Mutating a nanobody against a DUF4440 domain-containing protein

The target is a DUF4440 domain-containing protein from Paramuricea clavata.

Target sequence: MADVKAELQSRVAKLGECFVDKKPEEIINFYTDDCRVLPPGAPAVQGKEALKAFFGAMMKFVEKVDKVENNVLEIISMDGDLATSMNTDTTYDADGKIVVTNKSLTVWKKVDGLWQIHWTAWNGDKAAPTPA

Starting nanobody, numbered sequentially along the chain: QVQLQESGGGLEQPGGSLRLSCATSGVTFGTFGLGWYRQAPGKQRELVATFIFAGTIFYADFVEGRFTISRDNAKNTVYLQMNGLRPEDTAVYYCHALLFDGGYAKAEDYWGQGTQVTVSS

Predicted structure:
């Protein structure tokens, strides 16, 4: 539905702002209490306390992030209080250069009238450089 | 048991190049962070370049495109190619890994013993 897509887009846009502002306490409120986050090449992150630690550590490495652009490209399925979307995100530094581009599959759950991230998995669009 | 062993440091002239290697064991590439820090005399240890997860790369501002981090998963080795060396790059360079335990309750830093890079003035 166009209304749900617009609502999810608003959620990911706000999430991106919280990430740029380095507010892990606000970031975790976009997720369900029993969320699972599936980063590339790392163990699954289960629940809000683990997620807070995960994003807190990530922020130590990404101090020059100026902008995170999150897009809901497509609602893949929707049934009652569940929705699944394909998303992209792009992170920019202060010079406007792209640092990373990811794609993700996100399962949303509507809790108390608000769509929250229940499960998400992402990976980058580019492979890591290999040595010559 | 996590082990990190650096090699490839040395003395170089301004504008020159060095390639640092870090042999790793007990590290899952992309677990959280795997990369390079440096410490010049009298200064705090500072990030140079790191992988976060399997493929996200961050470089410190002072790198200015001169250094490239890369890895060879088959050899469990991460590299730092350093070009355009300057006297201010003189430092001990450390391989670093940041791993969480399986529950993400605690992050642990792991460091190699360091390799000296000296760029003459």

Every structure and outcome described here comes from computation, not from laboratory measurement.

1. The variant p.Ala54Phe/p.Phe58Lys, in CDR2, ranks worse than the parent sequence, meaning the best design so far. In the parent, binder Ala54 grazes target Pro40 and Ala128, while binder Phe58 rests against target Val62 and Val99. The variant cannot be placed reliably on the target. Crowding at position 54 and a charge beside two valines are both plausible causes, and neither mutation is kept.

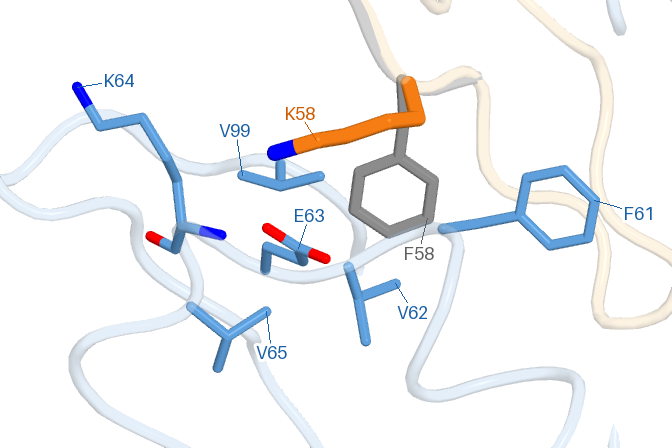
Binder p.Phe58Lys is overlaid on the parent pose, with the old side chain gray, the new one orange and target residues, including Phe61, Val62, Lys64 and Val99, blue. These views use one predicted model apiece and draw its polar contacts as dashes; only those that persist from model to model count as bonds in the text.

2. For p.Ala54Leu/p.Phe100Ile, the predicted effect is strongly negative. The parent's Phe100, in CDR3, lies over Ala53 and Ala57 of a target helix, whose small side chains leave room for a broad ring. Isoleucine may cover them poorly, or leucine may crowd target Pro40 and Ala128. No dependable model of the complex emerges to distinguish these explanations.

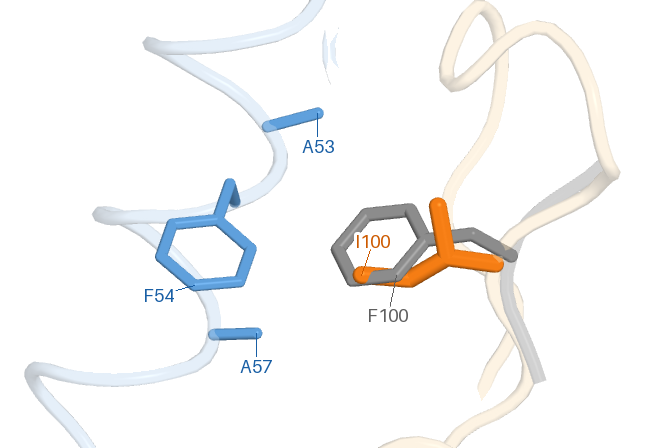
Binder p.Phe100Ile is shown with target Ala53, Phe54 and Ala57.

3. In CDR1, p.Gly33Tyr ranks worse. Binder Gly33 sits just within reach of target Phe61, a ring already surrounded by binder residues including Phe32, Thr50, Ile52 and Leu98. The variant's position on the target is uncertain, but a reasonable inference is that another ring does not fit in this space.

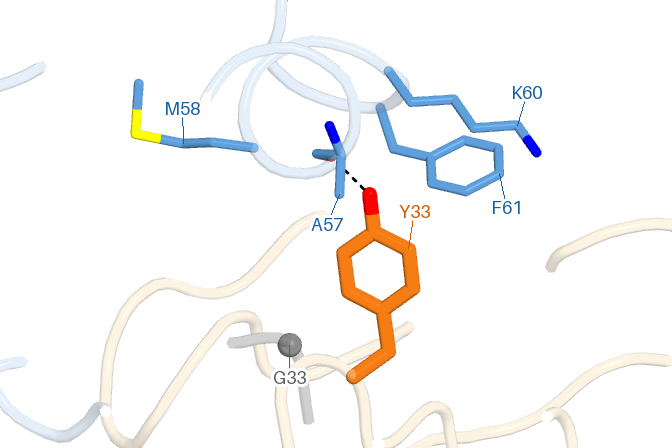
Binder p.Gly33Tyr appears beside target Ala57, Met58, Lys60 and Phe61.

4. The neighbouring mutation p.Phe32Val has a negative predicted effect. Binder Phe32 spans target Phe54, Ala57, Met58 and Phe61, a hydrophobic face of the helix, whereas valine only brushes the last two. Binder Phe100 and Tyr104 also lose contacts, including the latter's hydrogen bond to the target Pro43 backbone. A new salt bridge from binder Asp109 to target Lys60 apparently cannot make up for these losses.

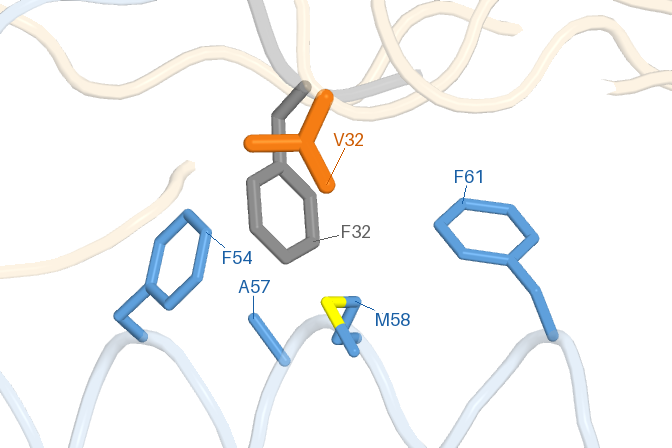
Target Phe54, Ala57, Met58 and Phe61 are drawn around binder p.Phe32Val.

5. With p.Phe100Met, the ranking is essentially unchanged. Methionine covers target Ala53 and Ala57 as phenylalanine does, suggesting that a long, flexible hydrophobic side chain can stand in for the ring. Elsewhere, binder Asp72 and Tyr104 lose their packing against target Pro131 and Ala44, respectively, and binder Asp61 approaches the similarly charged target Asp93. The parent sequence keeps Phe100.

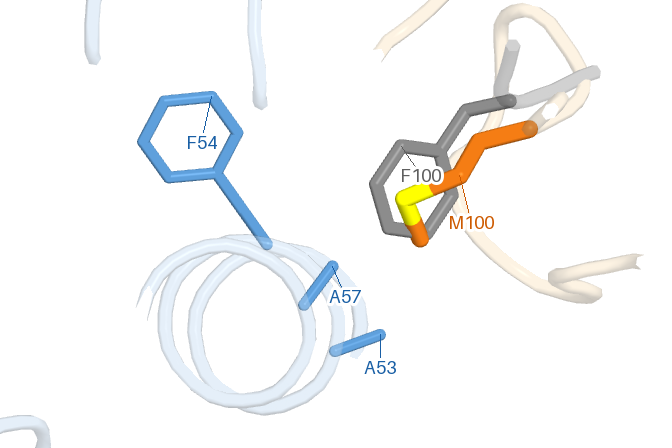
Binder p.Phe100Met is seen against target Ala53, Phe54 and Ala57.

6. The CDR3 pair p.Leu98Ile/p.Phe100Ala ranks far worse. In the parent, binder Leu98 presses against target Phe61, and binder Phe100 covers the two helix alanines. The variant yields no trustworthy pose. Alanine removes most of a hydrophobic side chain and isoleucine moves a branch closer to the backbone, so either could loosen the fit along the helix.

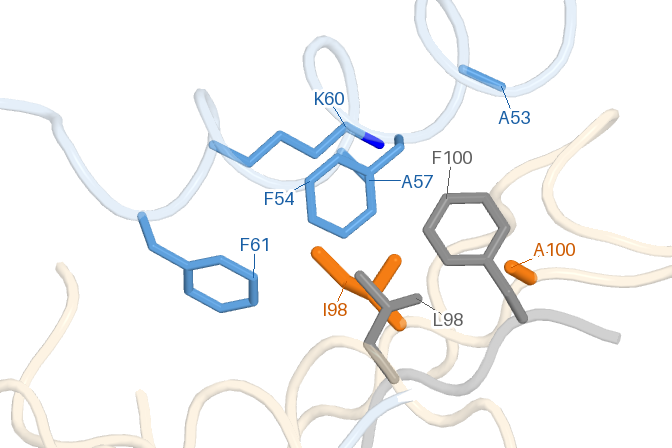
Binder p.Leu98Ile/p.Phe100Ala is shown with target Ala53, Phe54, Ala57, Lys60 and Phe61.

7. The predicted effect of p.Phe53Pro, in CDR2, is negative. Binder Phe53 occupies a hydrophobic pocket lined by target Pro39, Pro40, Phe54, Met58 and Trp122. Proline probably leaves much of that pocket empty and may distort the loop by restricting its backbone, although the variant's contacts cannot be modelled with confidence.

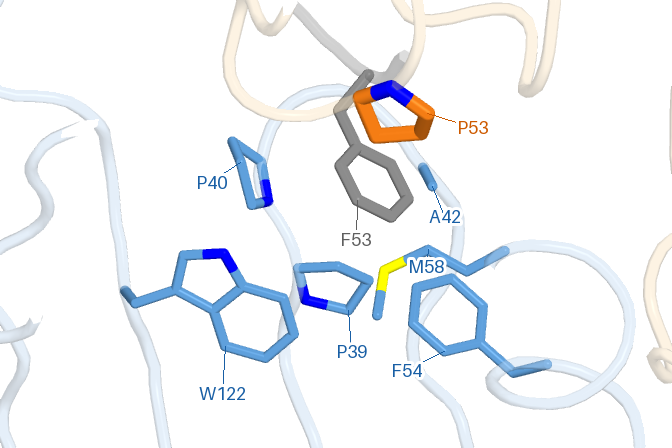
Target Pro39, Pro40, Phe54, Met58 and Trp122 surround binder p.Phe53Pro.

8. Combining two CDR1 mutations as p.Gly30Leu/p.Gly33Leu gives a variant that ranks worse. Binder Gly30 skims target Gly41 and Ala42, and binder Gly33 lies at the edge of target Phe61. No reliable complex is predicted with the leucines. They may be too bulky, or the loop may need glycine's flexibility, and the paired change cannot show which position is responsible.

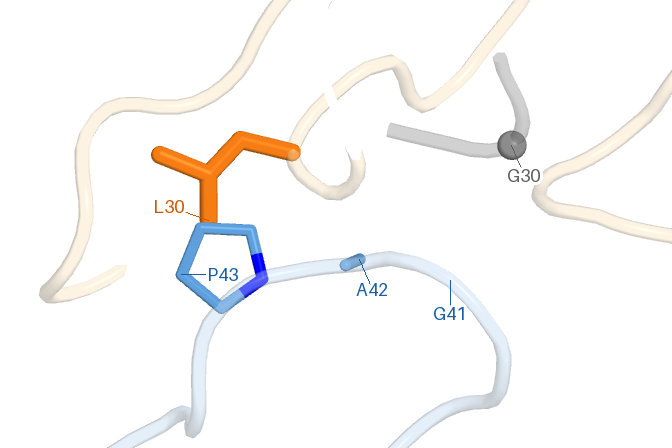
Binder p.Gly30Leu is overlaid on the parent pose near target Gly41, Ala42 and Pro43.

9. In CDR2, p.Phe53Lys/p.Ile57Met has a strongly negative predicted effect. The parent's Phe53 fills the pocket beside target Trp122, and its Ile57 leans on target Pro129. Burying a lysine charge among nonpolar residues is usually costly, making it the likelier cause. Still, the variant has no well-defined pose, and a contribution from methionine cannot be excluded.

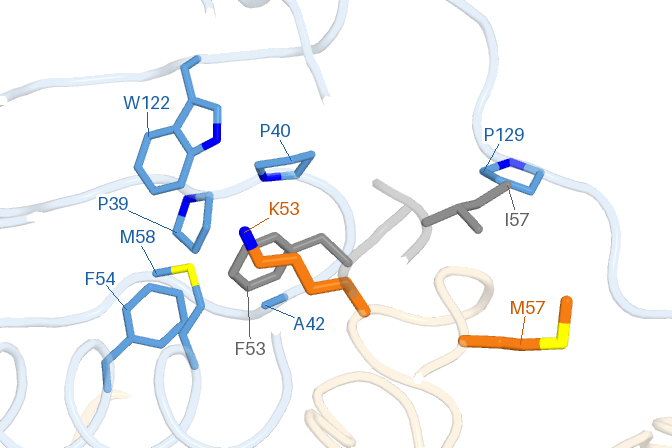
Binder p.Phe53Lys/p.Ile57Met appears with target Pro39, Pro40, Phe54, Met58, Trp122 and Pro129.

10. On its own, p.Phe100Ser ranks far worse. A small polar side chain replaces the ring covering target Ala53 and Ala57, and the nanobody can no longer be positioned with confidence. This variant isolates binder position 100. Together with the tolerance of methionine, it suggests that the site needs hydrophobic reach more than aromaticity.

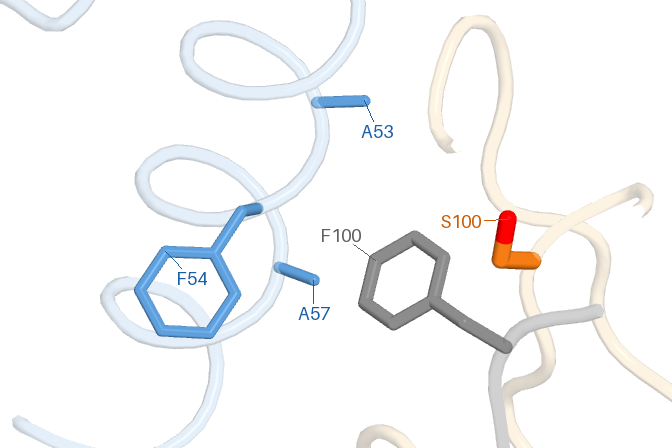
Binder p.Phe100Ser is drawn beside target Ala53, Phe54 and Ala57.

11. The variant p.Gly33Ala/p.Tyr59Trp, spanning CDR1 and CDR2, ranks better. The methyl group of binder Ala33 settles against target Phe61, which glycine only grazes. Binder Trp59 lightly reaches target Lys64, where tyrosine has no consistent contact, and binder Ile52 gains packing against target Met58. Alanine may fill a gap too small for tyrosine or leucine, but the benefit cannot be assigned to either mutation alone. Both enter the parent sequence.

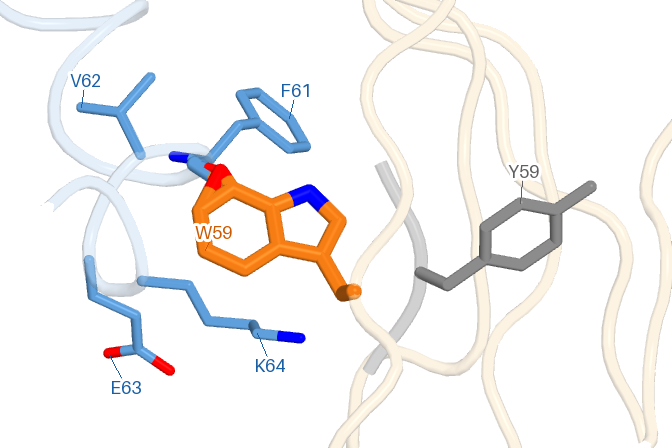
Binder p.Tyr59Trp is shown with target Phe61, Val62, Glu63 and Lys64.

12. For p.Gly103Asn, in CDR3, the predicted effect is about neutral. Glycine and asparagine both make only glancing contact with target Ala50, so the added amide seems to find no useful partner. Binder Phe100 loses a contact with target Phe54 at no clear cost. The mutation is not carried forward.

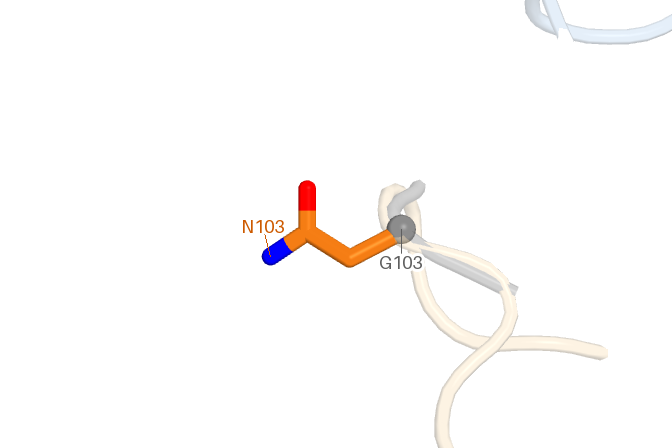
Binder p.Gly103Asn is shown with no target residue near enough to draw.

13. With p.Phe32Tyr/p.Tyr104Ile, the design ranks far worse. Binder Tyr32 retains the helix contacts of phenylalanine. In CDR3, however, the parent's Tyr104 hydrogen-bonds to the target Pro43 backbone and nestles among target Pro43, Ala44, Val45, Ala50 and Phe54, while isoleucine holds none of these contacts. Binder Ile52, Asp61 and Ser70 also lose packing, although binder Phe100 gains target Val45. The contacts point toward the loss of Tyr104, without proving that the hydroxyl added at position 32 is harmless.

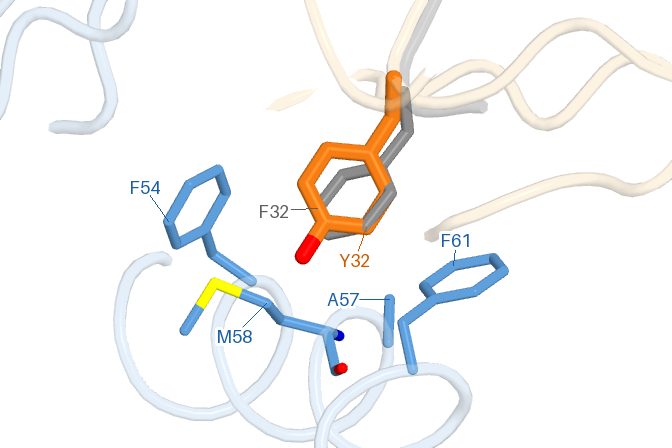
Binder p.Phe32Tyr is seen among target Phe54, Ala57, Met58 and Phe61.

14. Adding a hydroxyl through p.Phe53Tyr has a negative predicted effect. Tyrosine still meets target Pro39, Pro40, Phe54 and Trp122, but gives up target Ala42 and Met58. Nearby, binder Phe51 loses its packing against target Ala128, as does binder Ile52 against target Met58. A longer side chain with a polar tip appears to suit this pocket poorly and may shift the loop.

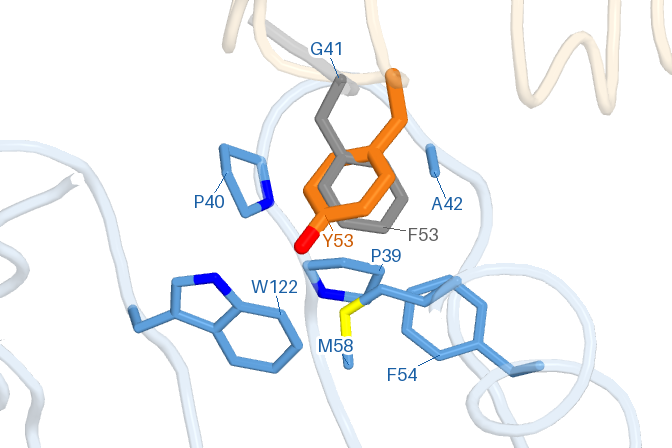
Target Pro39, Pro40, Ala42, Phe54, Met58 and Trp122 frame binder p.Phe53Tyr.

15. The predicted effect of the CDR2 pair p.Phe53Leu/p.Gly55Ser is positive. Binder Leu53 keeps target Pro39, Pro40 and Phe54, a smaller part of the pocket than phenylalanine reaches. Binder Ser55, replacing a glycine with no lasting contact, hydrogen-bonds to the target Lys126 backbone and sits against target Ala128. The new bond may drive the gain while leucine keeps the pocket nonpolar, but neither mutation is tested separately. The parent sequence takes both.

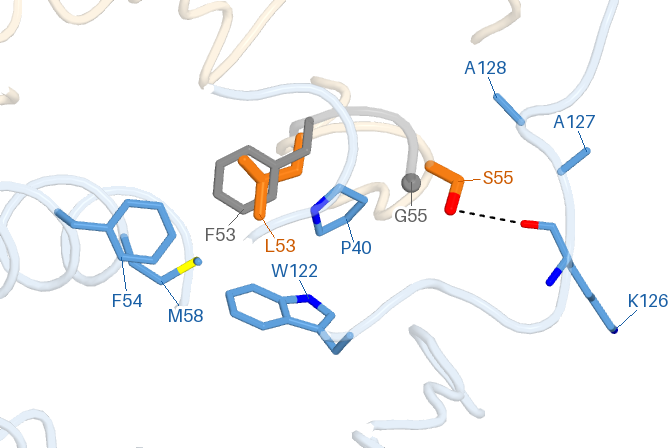
Binder p.Phe53Leu/p.Gly55Ser appears with target Pro40, Phe54, Met58, Trp122, Lys126 and Ala128.

16. In CDR3, p.Gly102Val ranks about level with the parent sequence. Valine, like glycine, only skirts target Pro43 and Ala44. Extra hydrophobic surface presumably offers little when it is not buried against the target, and binder Gly102 stays.

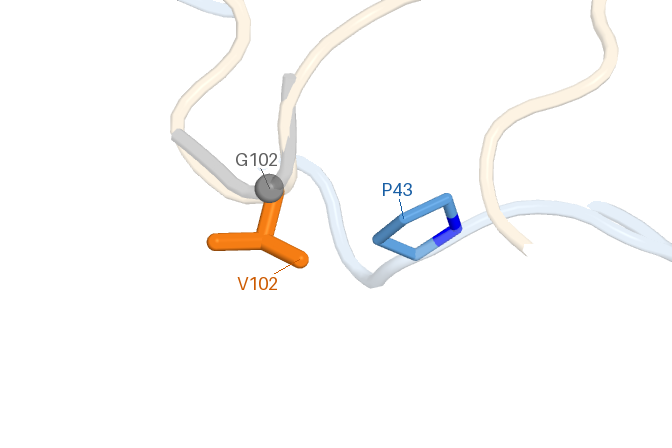
Binder p.Gly102Val is drawn next to target Pro43.

17. The CDR2 mutation p.Phe58Ile ranks better. Binder Phe58 lies against target Phe61, Val62, Val65 and Val99, whereas isoleucine only brushes Phe61 and Val99. Binder Ile52 and Phe100 also lose packing against target Met58 and Phe54, respectively. The contacts therefore do not explain the gain, though it belongs to this mutation alone. Ile58 joins the parent sequence.

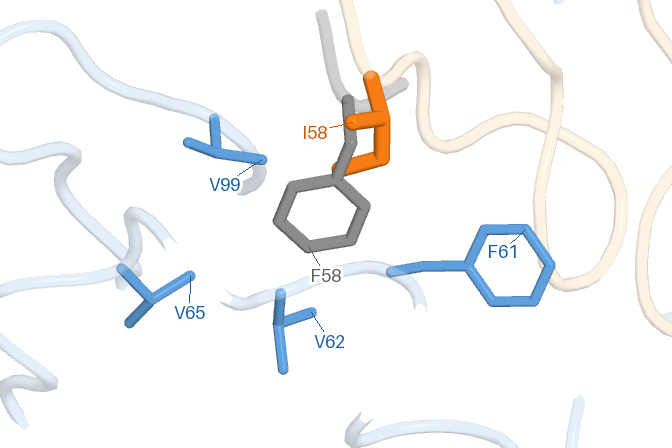
Binder p.Phe58Ile is shown with target Phe61, Val62, Val65 and Val99.

18. For p.Phe51Arg, also in CDR2, the predicted effect is strongly negative. Binder Phe51 rests on target Ala128 and Pro129. Arginine keeps the proline contact and adds a hydrogen bond to its backbone, but leaves Ala128. Binder Ser55 then loses its bond to target Lys126 and its packing against target Ala127 and Ala128. This disruption seems to outweigh both the new bond and the contacts that binder Leu53 and Phe100 gain with target Pro40 and Phe54, respectively. Phe51 is retained.

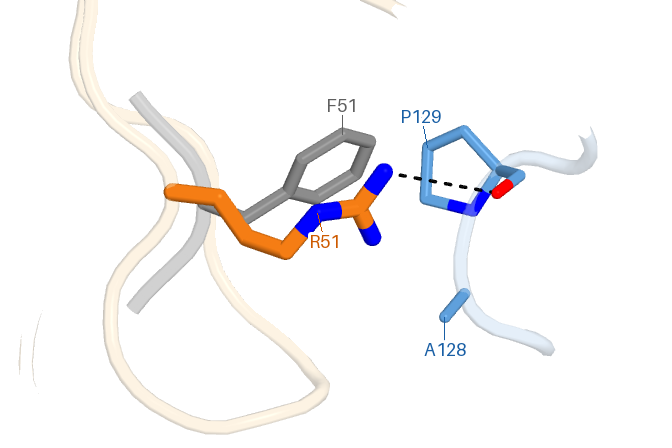
Binder p.Phe51Arg appears beside target Ala128 and Pro129.

The best design overall is variant 17, carrying p.Gly33Ala/p.Phe53Leu/p.Gly55Ser/p.Phe58Ile/p.Tyr59Trp. It ranks far better than the starting nanobody, and its interface is predicted with confidence.

Final sequence: QVQLQESGGGLEQPGGSLRLSCATSGVTFGTFALGWYRQAPGKQRELVATFILASTIIWADFVEGRFTISRDNAKNTVYLQMNGLRPEDTAVYYCHALLFDGGYAKAEDYWGQGTQVTVSS

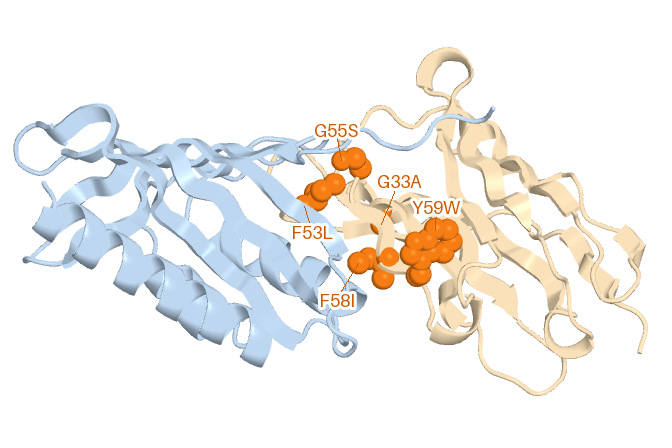
The whole final complex shows the target in pale blue and the binder in pale orange, with side chains that differ from the start as orange spheres.

The predictions favor close hydrophobic coverage of the target helix from Ala53 to Phe61. On the binder, this means phenylalanine at position 32 and a long nonpolar side chain, phenylalanine or methionine, at 100. Binder Thr50, Ile52, Leu98 and a small Ala33 gather around target Phe61. Binder position 53 suits leucine or phenylalanine, and in the final model leucine meets target Phe54 and Met58. Isoleucine is preferred to phenylalanine at binder position 58 despite making less contact, while Trp59 is supported only in combination with Ala33.

Around this core, the predictions favor hydrogen bonds to the backbone of target loops: binder Tyr104 to target Pro43, binder Ser55 to target Lys126, and the backbone of binder Arg71 to target Pro129. Binder Phe51 and Ile57, with framework residues Ser70, Asp72 and Tyr79, cradle the target stretch from Ala128 to Pro131, and binder Asp61 forms a salt bridge with target Lys64.

On the binder, the predictions disfavor bulk at 33, small replacements at 32 or 100, proline or a polar tip at 53, and arginine at 51. Enlarging Ala54 and replacing Tyr104 also look risky, although that evidence comes only from paired mutations. The changes tried at the peripheral positions 102 and 103 bring no clear predicted benefit.